The target was the death effector domain (DED) of human caspase-8: AYRVMLYQISEEVSRSELRSFKFLLQEEISKCKLDDDMNLLDIFIEMEKRVILGEGKLDILKRVCAQINKSLLKIIND

The starting binder was an antibody Fv: VH: QVQLVQSGAEVKKPGSSVKVSCKASGYTFTSYYMNWVRQAPGQGLEYLGIINPKTGMANYNEKFKGRVTITADKSTSTAYMELSSLRSEDTAVYYCARSYGSYLLFPDLLDVWGQGTMVTVSS VL: DVVMTQSPLSLPVTLGQPASISCRSSQSLYNELLGNSLYWFQQRPGQSPRRLIYQASNRDSGVPDRFSGSGSGTDFTLKISRVEAEDVGVYYCMQGLILGPTFGQGTKLEIK

Predicted starting complex, target first:
Amino acid sequence: AYRVMLYQISEEVSRSELRSFKFLLQEEISKCKLDDDMNLLDIFIEMEKRVILGEGKLDILKRVCAQINKSLLKIIND
Amino acid sequence: QVQLVQSGAEVKKPGSSVKVSCKASGYTFTSYYMNWVRQAPGQGLEYLGIINPKTGMANYNEKFKGRVTITADKSTSTAYMELSSLRSEDTAVYYCARSYGSYLLFPDLLDVWGQGTMVTVSS
Amino acid sequence: DVVMTQSPLSLPVTLGQPASISCRSSQSLYNELLGNSLYWFQQRPGQSPRRLIYQASNRDSGVPDRFSGSGSGTDFTLKISRVEAEDVGVYYCMQGLILGPTFGQGTKLEIK
């Protein structure tokens, strides 16, 4: 369920939304890790490494999604 | 007192570039994000983009992707917006405006505005 | 894109009478952390915009109490209880929920 949710979000995010995702995460993940080549699944791995994302830890993901696209937030809440 | 002072009016030819500055004073420059908004004569407000002066990361309105570059200089407390490949429809007043955002949310948007910079694009 | 639609676009008002401006968004602006992320700005002739209301209903410092904001979700209203000569200008709503804020078309308030 958790991994499926992350995958679903990664499929629904456009290129412009990915740039917004990176912009909103700049205070949590260093700028050099948020380069142009990183896809959203890579970002999720970095968030998990920093313990700001996990199966019981969705608050930061929810905050980011709320400012990008409400359909992404719906995926999380379902 | 919080103040945003912009550079003076510019007249440009089509195809050229313009760079507008916005000097901040009266607050900690790196504690607030800087936004750029424009207004064509007799028209409404149109958002261009935002920068975090602390990190230098910017985000842009997709409509202007590739033509707008927003930068900030922490040492002079000055933000810049550069618009390239100018067209007549880019004739507008360009405003800087600050926002407070923290911890992934932007609760306090566009609270202080600069005086505006008129950019006229004509042949 | 979140589309913001204002009505009316032109609003002639008699001095001392109330005025009301409607703003509708193409999607809900509600967030449980921020409330309703809707902003109102006033632009007097020849001036920069000035923020009046943040988060749908909170007046900025120095804004007269004759201005009030209300609404939730997709429908919002700016009210001026008694219009004064200094209130002439264009009023804009703006959504602040989705990154890349978008503005309404503006409502021009004039004294008739």

Binder residues carry H: or L: for the heavy or light chain, and target residues have no prefix. Numbering runs sequentially along each chain, not by an antibody scheme. All the structures and outcomes we will discuss were computed, not measured.

The site was mostly helical and had two sides. On one, Phe23 and Leu24 offered a hydrophobic patch among polar residues such as Ser20, Gln26 and Glu27. CDR-H1 and CDR-H2 gathered around Phe23, while H:Glu62 made a salt bridge with Arg19. On the other side, the stretch from Ile60 to Lys70 faced CDR-H3 and the light chain. H:Leu104 and L:Leu99 each spanned both sides.

We compare each candidate with the parent sequence, meaning the best design up to that point.

## Candidate 1

L:Ile98His was predicted to be harmful and was dropped. In CDR-L3, the isoleucine had rested against Gln67 and Ile68. With histidine, the complex could not be placed reliably, so we can only suspect that a polar ring suited this spot less than an aliphatic side chain did.

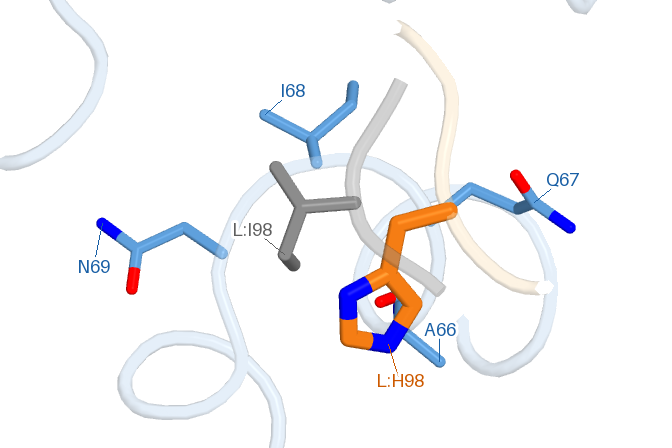
L:Ile98His near Gln67 and Ile68, with the old side chain gray, the new one orange and target residues blue. Here and below, any dashes link polar atoms that lie close in one sampled model; the text follows the consensus of the predictions, so the two can differ.

## Candidate 2

H:Ile50Met was predicted to be harmless but offered no advantage, so the parent sequence stood. Both residues leaned on Phe23 from CDR-H2, which suggests that either hydrophobic shape could serve the ring.

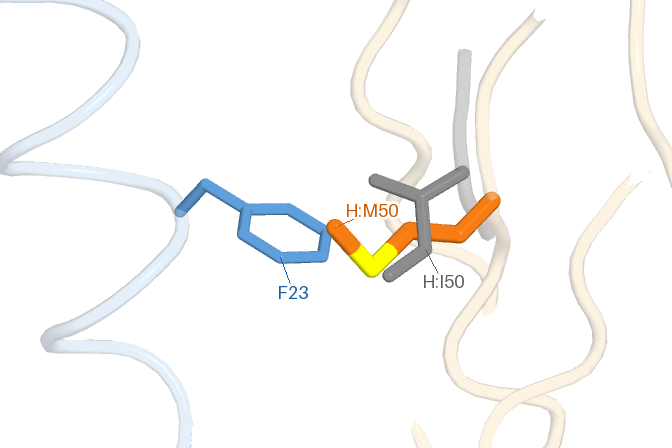
H:Ile50Met beside Phe23.

## Candidate 3

H:Ala58Leu + L:Leu33Gln came out level in the prediction and was not kept. H:Leu58, like the alanine, only grazed the target. In CDR-L1, glutamine preserved the leucine's contact with Arg63 and added a hydrogen bond to it. Losses elsewhere, including the backbone hydrogen bond between H:Leu104 and Gln67, may have offset that.

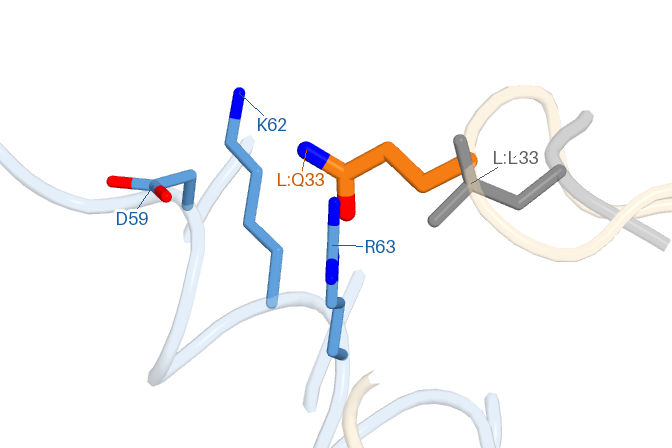
L:Leu33Gln with Asp59, Lys62 and Arg63.

## Candidate 4

L:Ser28Gln was expected to leave affinity about the same, and serine stayed. Both residues merely brushed Lys70, so the longer side chain apparently found little to do at this edge of CDR-L1.

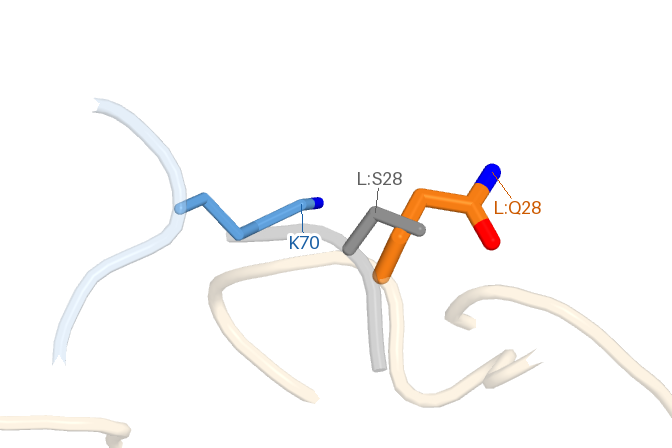
L:Ser28Gln near Lys70.

## Candidate 5

L:Asn31Trp made no clear difference to the prediction and was set aside. Asparagine had hardly reached Ala66, whereas tryptophan lay against both Ala66 and Leu73. Meanwhile, H:Leu104 lost contact with Leu24 and Arg63, so packing at the rim may have been traded for packing in the centre.

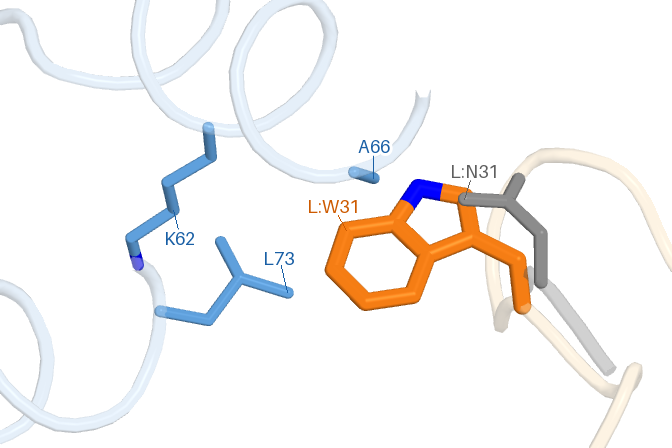
L:Asn31Trp with Lys62, Ala66 and Leu73.

## Candidate 6

H:Met57His + L:Asn31Ile came out far behind in the prediction and was discarded. The flexible methionine in CDR-H2 had stretched across Phe23, Gln26 and Lys31, while the asparagine was peripheral. That makes losing methionine the likelier cause, but the edits came together and yielded no dependable structure, so we cannot assign the blame.

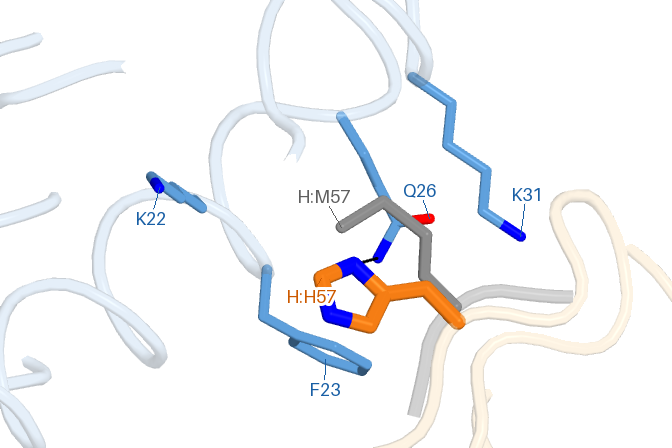
H:Met57His with Lys22, Phe23, Gln26 and Lys31.

## Candidate 7

L:Leu99Ile was predicted to be slightly helpful and entered the parent sequence. Like leucine, isoleucine touched Ser20, Phe23 and Leu24, and its backbone hydrogen-bonded to that of Gln67. Elsewhere, H:Met57 picked up Lys22. The β-branched side chain may have fitted the patch a little better, though its unchanged contacts do not show why.

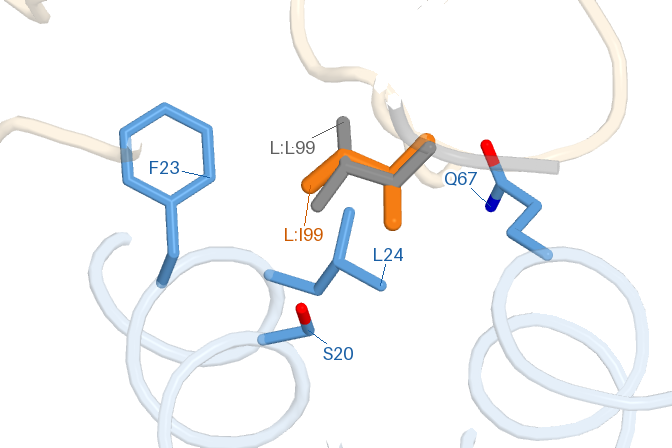
L:Leu99Ile with Ser20, Phe23, Leu24 and Gln67.

## Candidate 8

H:Leu104Ile was expected to reduce affinity and was not adopted. From CDR-H3, leucine had nestled among Leu24, Ile60, Arg63 and Val64. In this model, isoleucine held no consistent contact with the target. The lost hydrophobic burial probably outweighed new hydrogen bonds elsewhere.

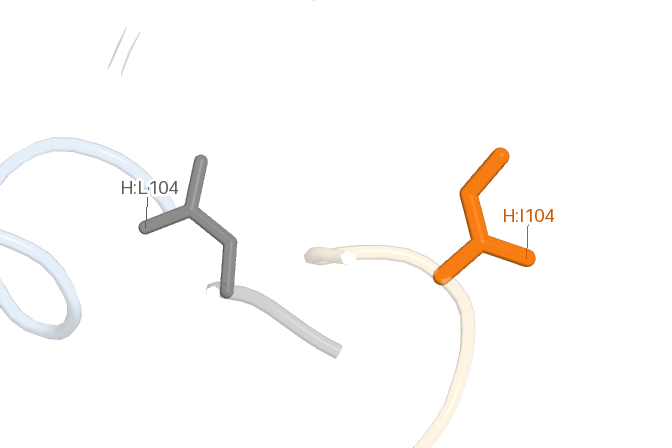
H:Leu104Ile, with the old binder overlaid on the new pose and no target residue near enough to draw.

## Candidate 9

H:Thr55Ser came out behind in the prediction, so threonine remained. Both residues made a hydrogen bond to Gln26 and a backbone hydrogen bond to Lys31, so the local contacts do not explain the result. Threonine's extra methyl group may have steadied CDR-H2, and H:Leu104 also slipped off Leu24 in this candidate.

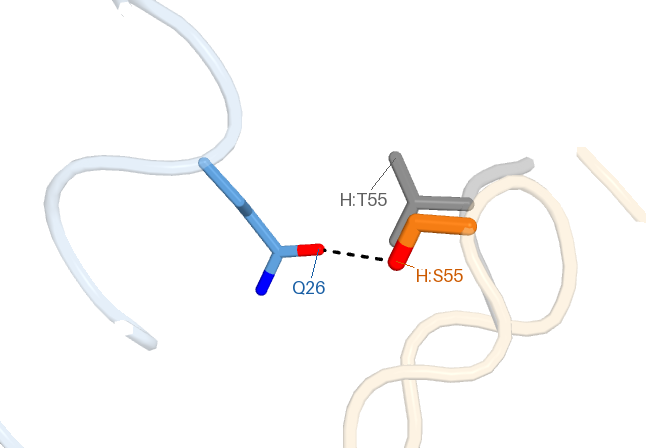
H:Thr55Ser beside Gln26.

## Candidate 10

H:Gly101Ser came out slightly ahead in the prediction and was carried forward. Neither residue had a lasting contact with the target. Serine allows fewer backbone conformations than glycine, so it may have helped shape CDR-H3, but that is only an inference.

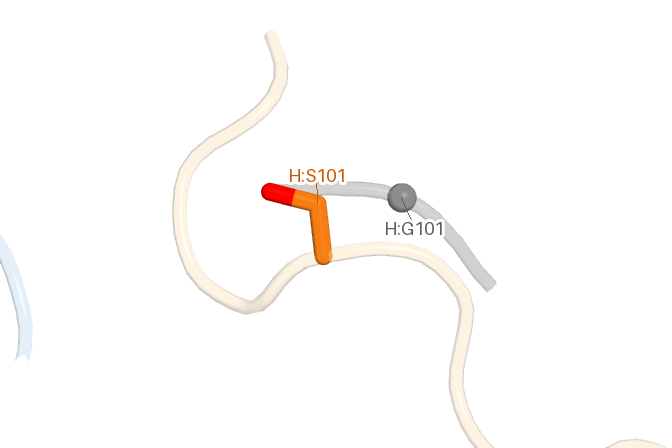
H:Gly101Ser, with no target residue near enough to draw.

## Candidate 11

H:Ala58Thr + L:Leu33Asp was expected to enhance affinity, and both edits joined the parent sequence. H:Thr58 only skimmed Phe23, as alanine had, although its neighbour H:Asn59 gained a hydrogen bond to Ser20.

On the light chain, leucine had lain against two positively charged residues, Lys62 and Arg63. Aspartate gave up Lys62 but stayed against Arg63 and formed a salt bridge with it. Charge pairing is a plausible explanation, and it fits the level result of the pair containing neutral glutamine. Still, neither edit was tested alone.

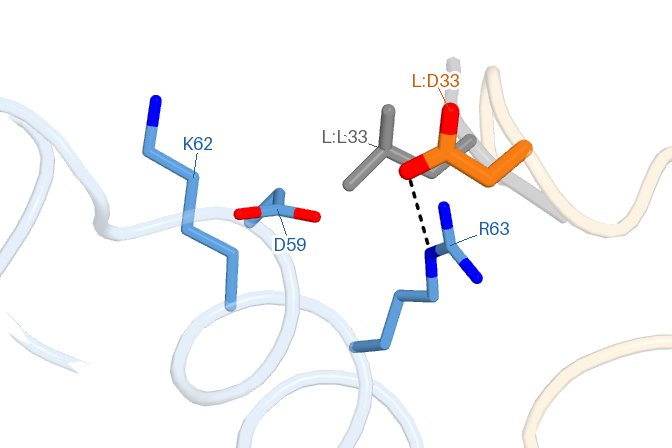
L:Leu33Asp with Asp59, Lys62 and Arg63.

## Candidate 12

H:Tyr33Phe was predicted to be harmless, with no gain, and tyrosine was retained. Both rings met Phe23 from CDR-H1, and phenylalanine also touched Glu27, while CDR-H2 lost its contacts with Lys31. The tyrosine hydroxyl seemed dispensable.

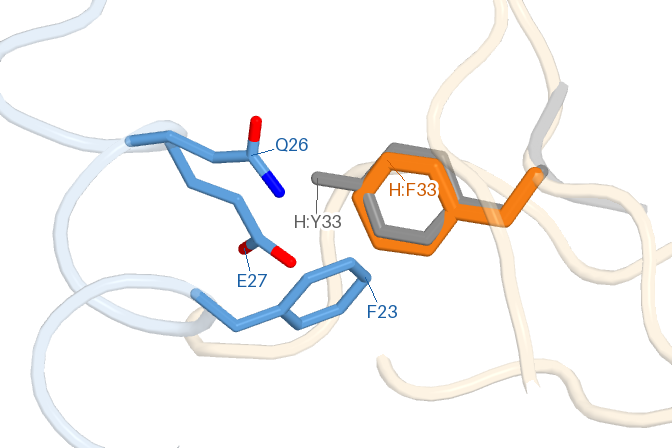
H:Tyr33Phe with Phe23, Gln26 and Glu27.

## Candidate 13

L:Leu97Gln was predicted to be very harmful and was rejected. Leucine had made only glancing contact with Ala66 and Gln67. Glutamine pressed against Gln67 and hydrogen-bonded to the backbones of Gln67 and Ile68.

But notice what happened two residues along: L:Ile99 lost its main-chain hydrogen bond with Gln67. The bond from H:Asn59 to Ser20 went too. Leucine may have supported a CDR-L3 shape that the new polar contacts disturbed.

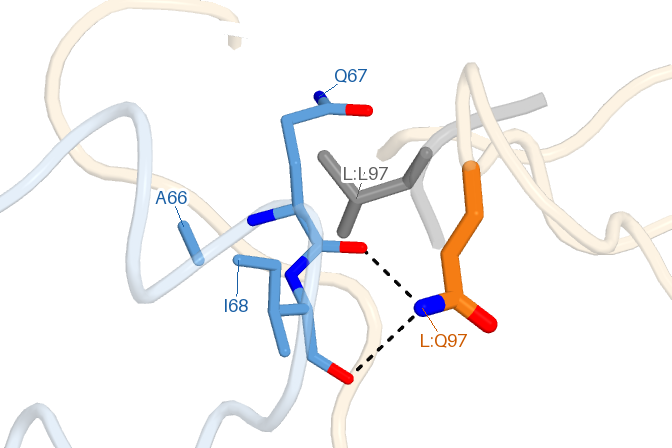
L:Leu97Gln with Ala66, Gln67 and Ile68.

## Candidate 14

H:Leu104Ile, tried on the updated parent sequence, came out ahead in the prediction and was kept. In this background, leucine had touched Arg63 and Val64, with a backbone hydrogen bond to Arg63. Isoleucine reached Leu24, Glu28, Ile60 and Val64, with a backbone hydrogen bond to Gln67, and so joined the two sides of the site.

Recall that the same edit had fallen behind in candidate 8. Since then, the parent sequence had acquired H:Gly101Ser, H:Ala58Thr and L:Leu33Asp. One or more of these probably positioned CDR-H3 so that isoleucine could settle among the hydrophobic residues. The value of the side chain depended on the sequence around it.

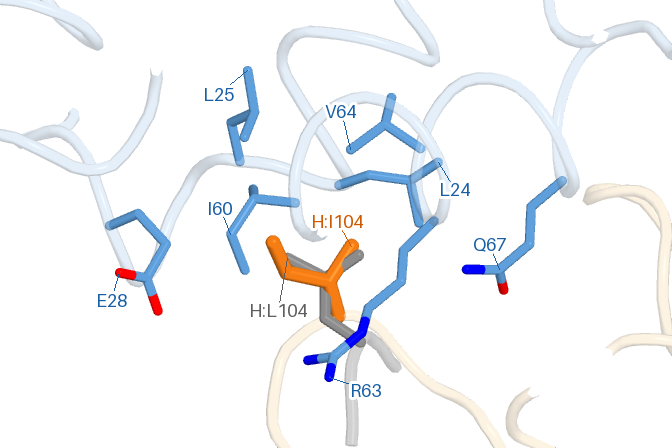
H:Leu104Ile with Leu24, Glu28, Ile60, Arg63, Val64 and Gln67.

## Candidate 15

H:Asn59Tyr + L:Leu97His was expected to reduce affinity, and neither edit was kept. Tyrosine stayed against Phe23 but lacked the asparagine's hydrogen bond to Ser20. Histidine, replacing a leucine that scarcely met the target, contacted and hydrogen-bonded to Lys70. Either the missing Ser20 bond or the removal of L:Leu97 could account for the result.

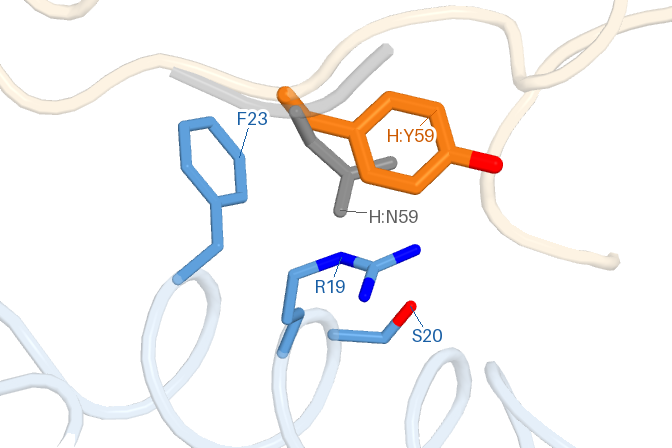
H:Asn59Tyr with Arg19, Ser20 and Phe23.

## Candidate 16

H:Tyr103Ser + L:Leu97Phe came out slightly behind in the prediction, leaving the parent sequence unchanged. Serine preserved the tyrosine's backbone hydrogen bond to Arg63, and phenylalanine sat more firmly on Ala66 and Gln67 than leucine had. These contacts do not explain the small setback, and the two edits cannot be separated.

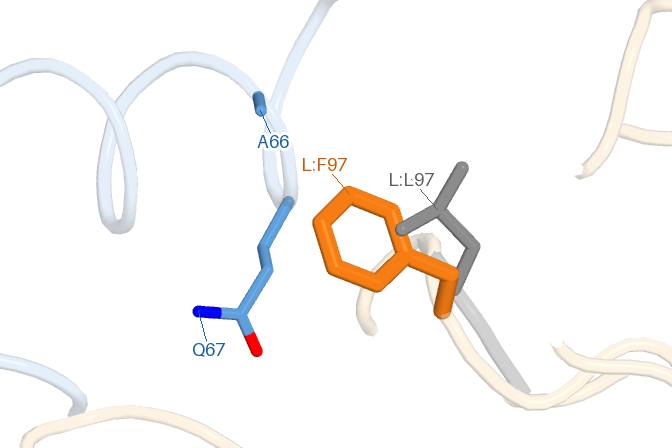
L:Leu97Phe with Ala66 and Gln67.

## The design and its target

The best design overall was candidate 14: VH: QVQLVQSGAEVKKPGSSVKVSCKASGYTFTSYYMNWVRQAPGQGLEYLGIINPKTGMTNYNEKFKGRVTITADKSTSTAYMELSSLRSEDTAVYYCARSYSSYILFPDLLDVWGQGTMVTVSS VL: DVVMTQSPLSLPVTLGQPASISCRSSQSLYNEDLGNSLYWFQQRPGQSPRRLIYQASNRDSGVPDRFSGSGSGTDFTLKISRVEAEDVGVYYCMQGLIIGPTFGQGTKLEIK

It carried H:Ala58Thr + H:Gly101Ser + H:Leu104Ile + L:Leu33Asp + L:Leu99Ile. It came out far ahead of the start in the prediction, and its interface was modelled with confidence.

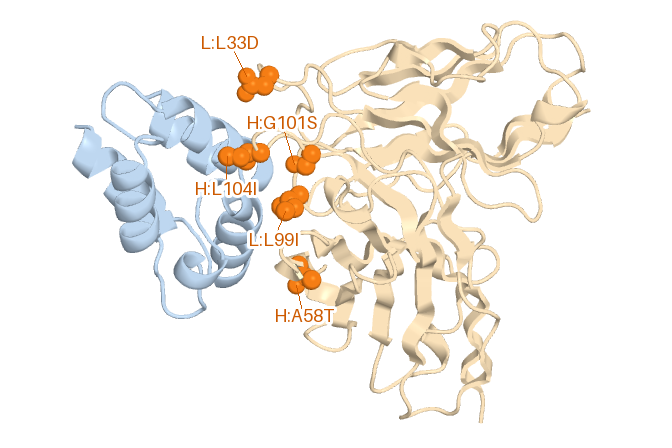
The final complex, with the target pale blue, the binder pale orange and side chains that differ from the start as orange spheres.

So what did this target want from a binder? The predictions favored hydrophobic cover for Phe23 and Leu24: an aromatic ring at H:33, isoleucine or methionine at H:50, methionine at H:57 and, by a small margin, isoleucine at L:99. Isoleucine at H:104 linked Leu24 to Ile60 and Val64, but was favored only once H:Ser101, H:Thr58 and L:Asp33 were present.

Around that core, the favored design matched polar partners. Acidic L:Asp33 and H:Glu62 faced Arg63 and Arg19, H:Asn52 and H:Thr55 hydrogen-bonded to Gln26, and H:Asn59 to Ser20. Backbone hydrogen bonds tied both CDR3 loops to Gln67.

The predictions argued against histidine at L:98, serine at H:55 and especially glutamine at L:97. On the weaker evidence of paired edits, they also discouraged histidine at H:57, tyrosine at H:59 and the other replacements tried for L:Leu97. Extra contacts at the rim brought no predicted benefit when central ones were lost along the way.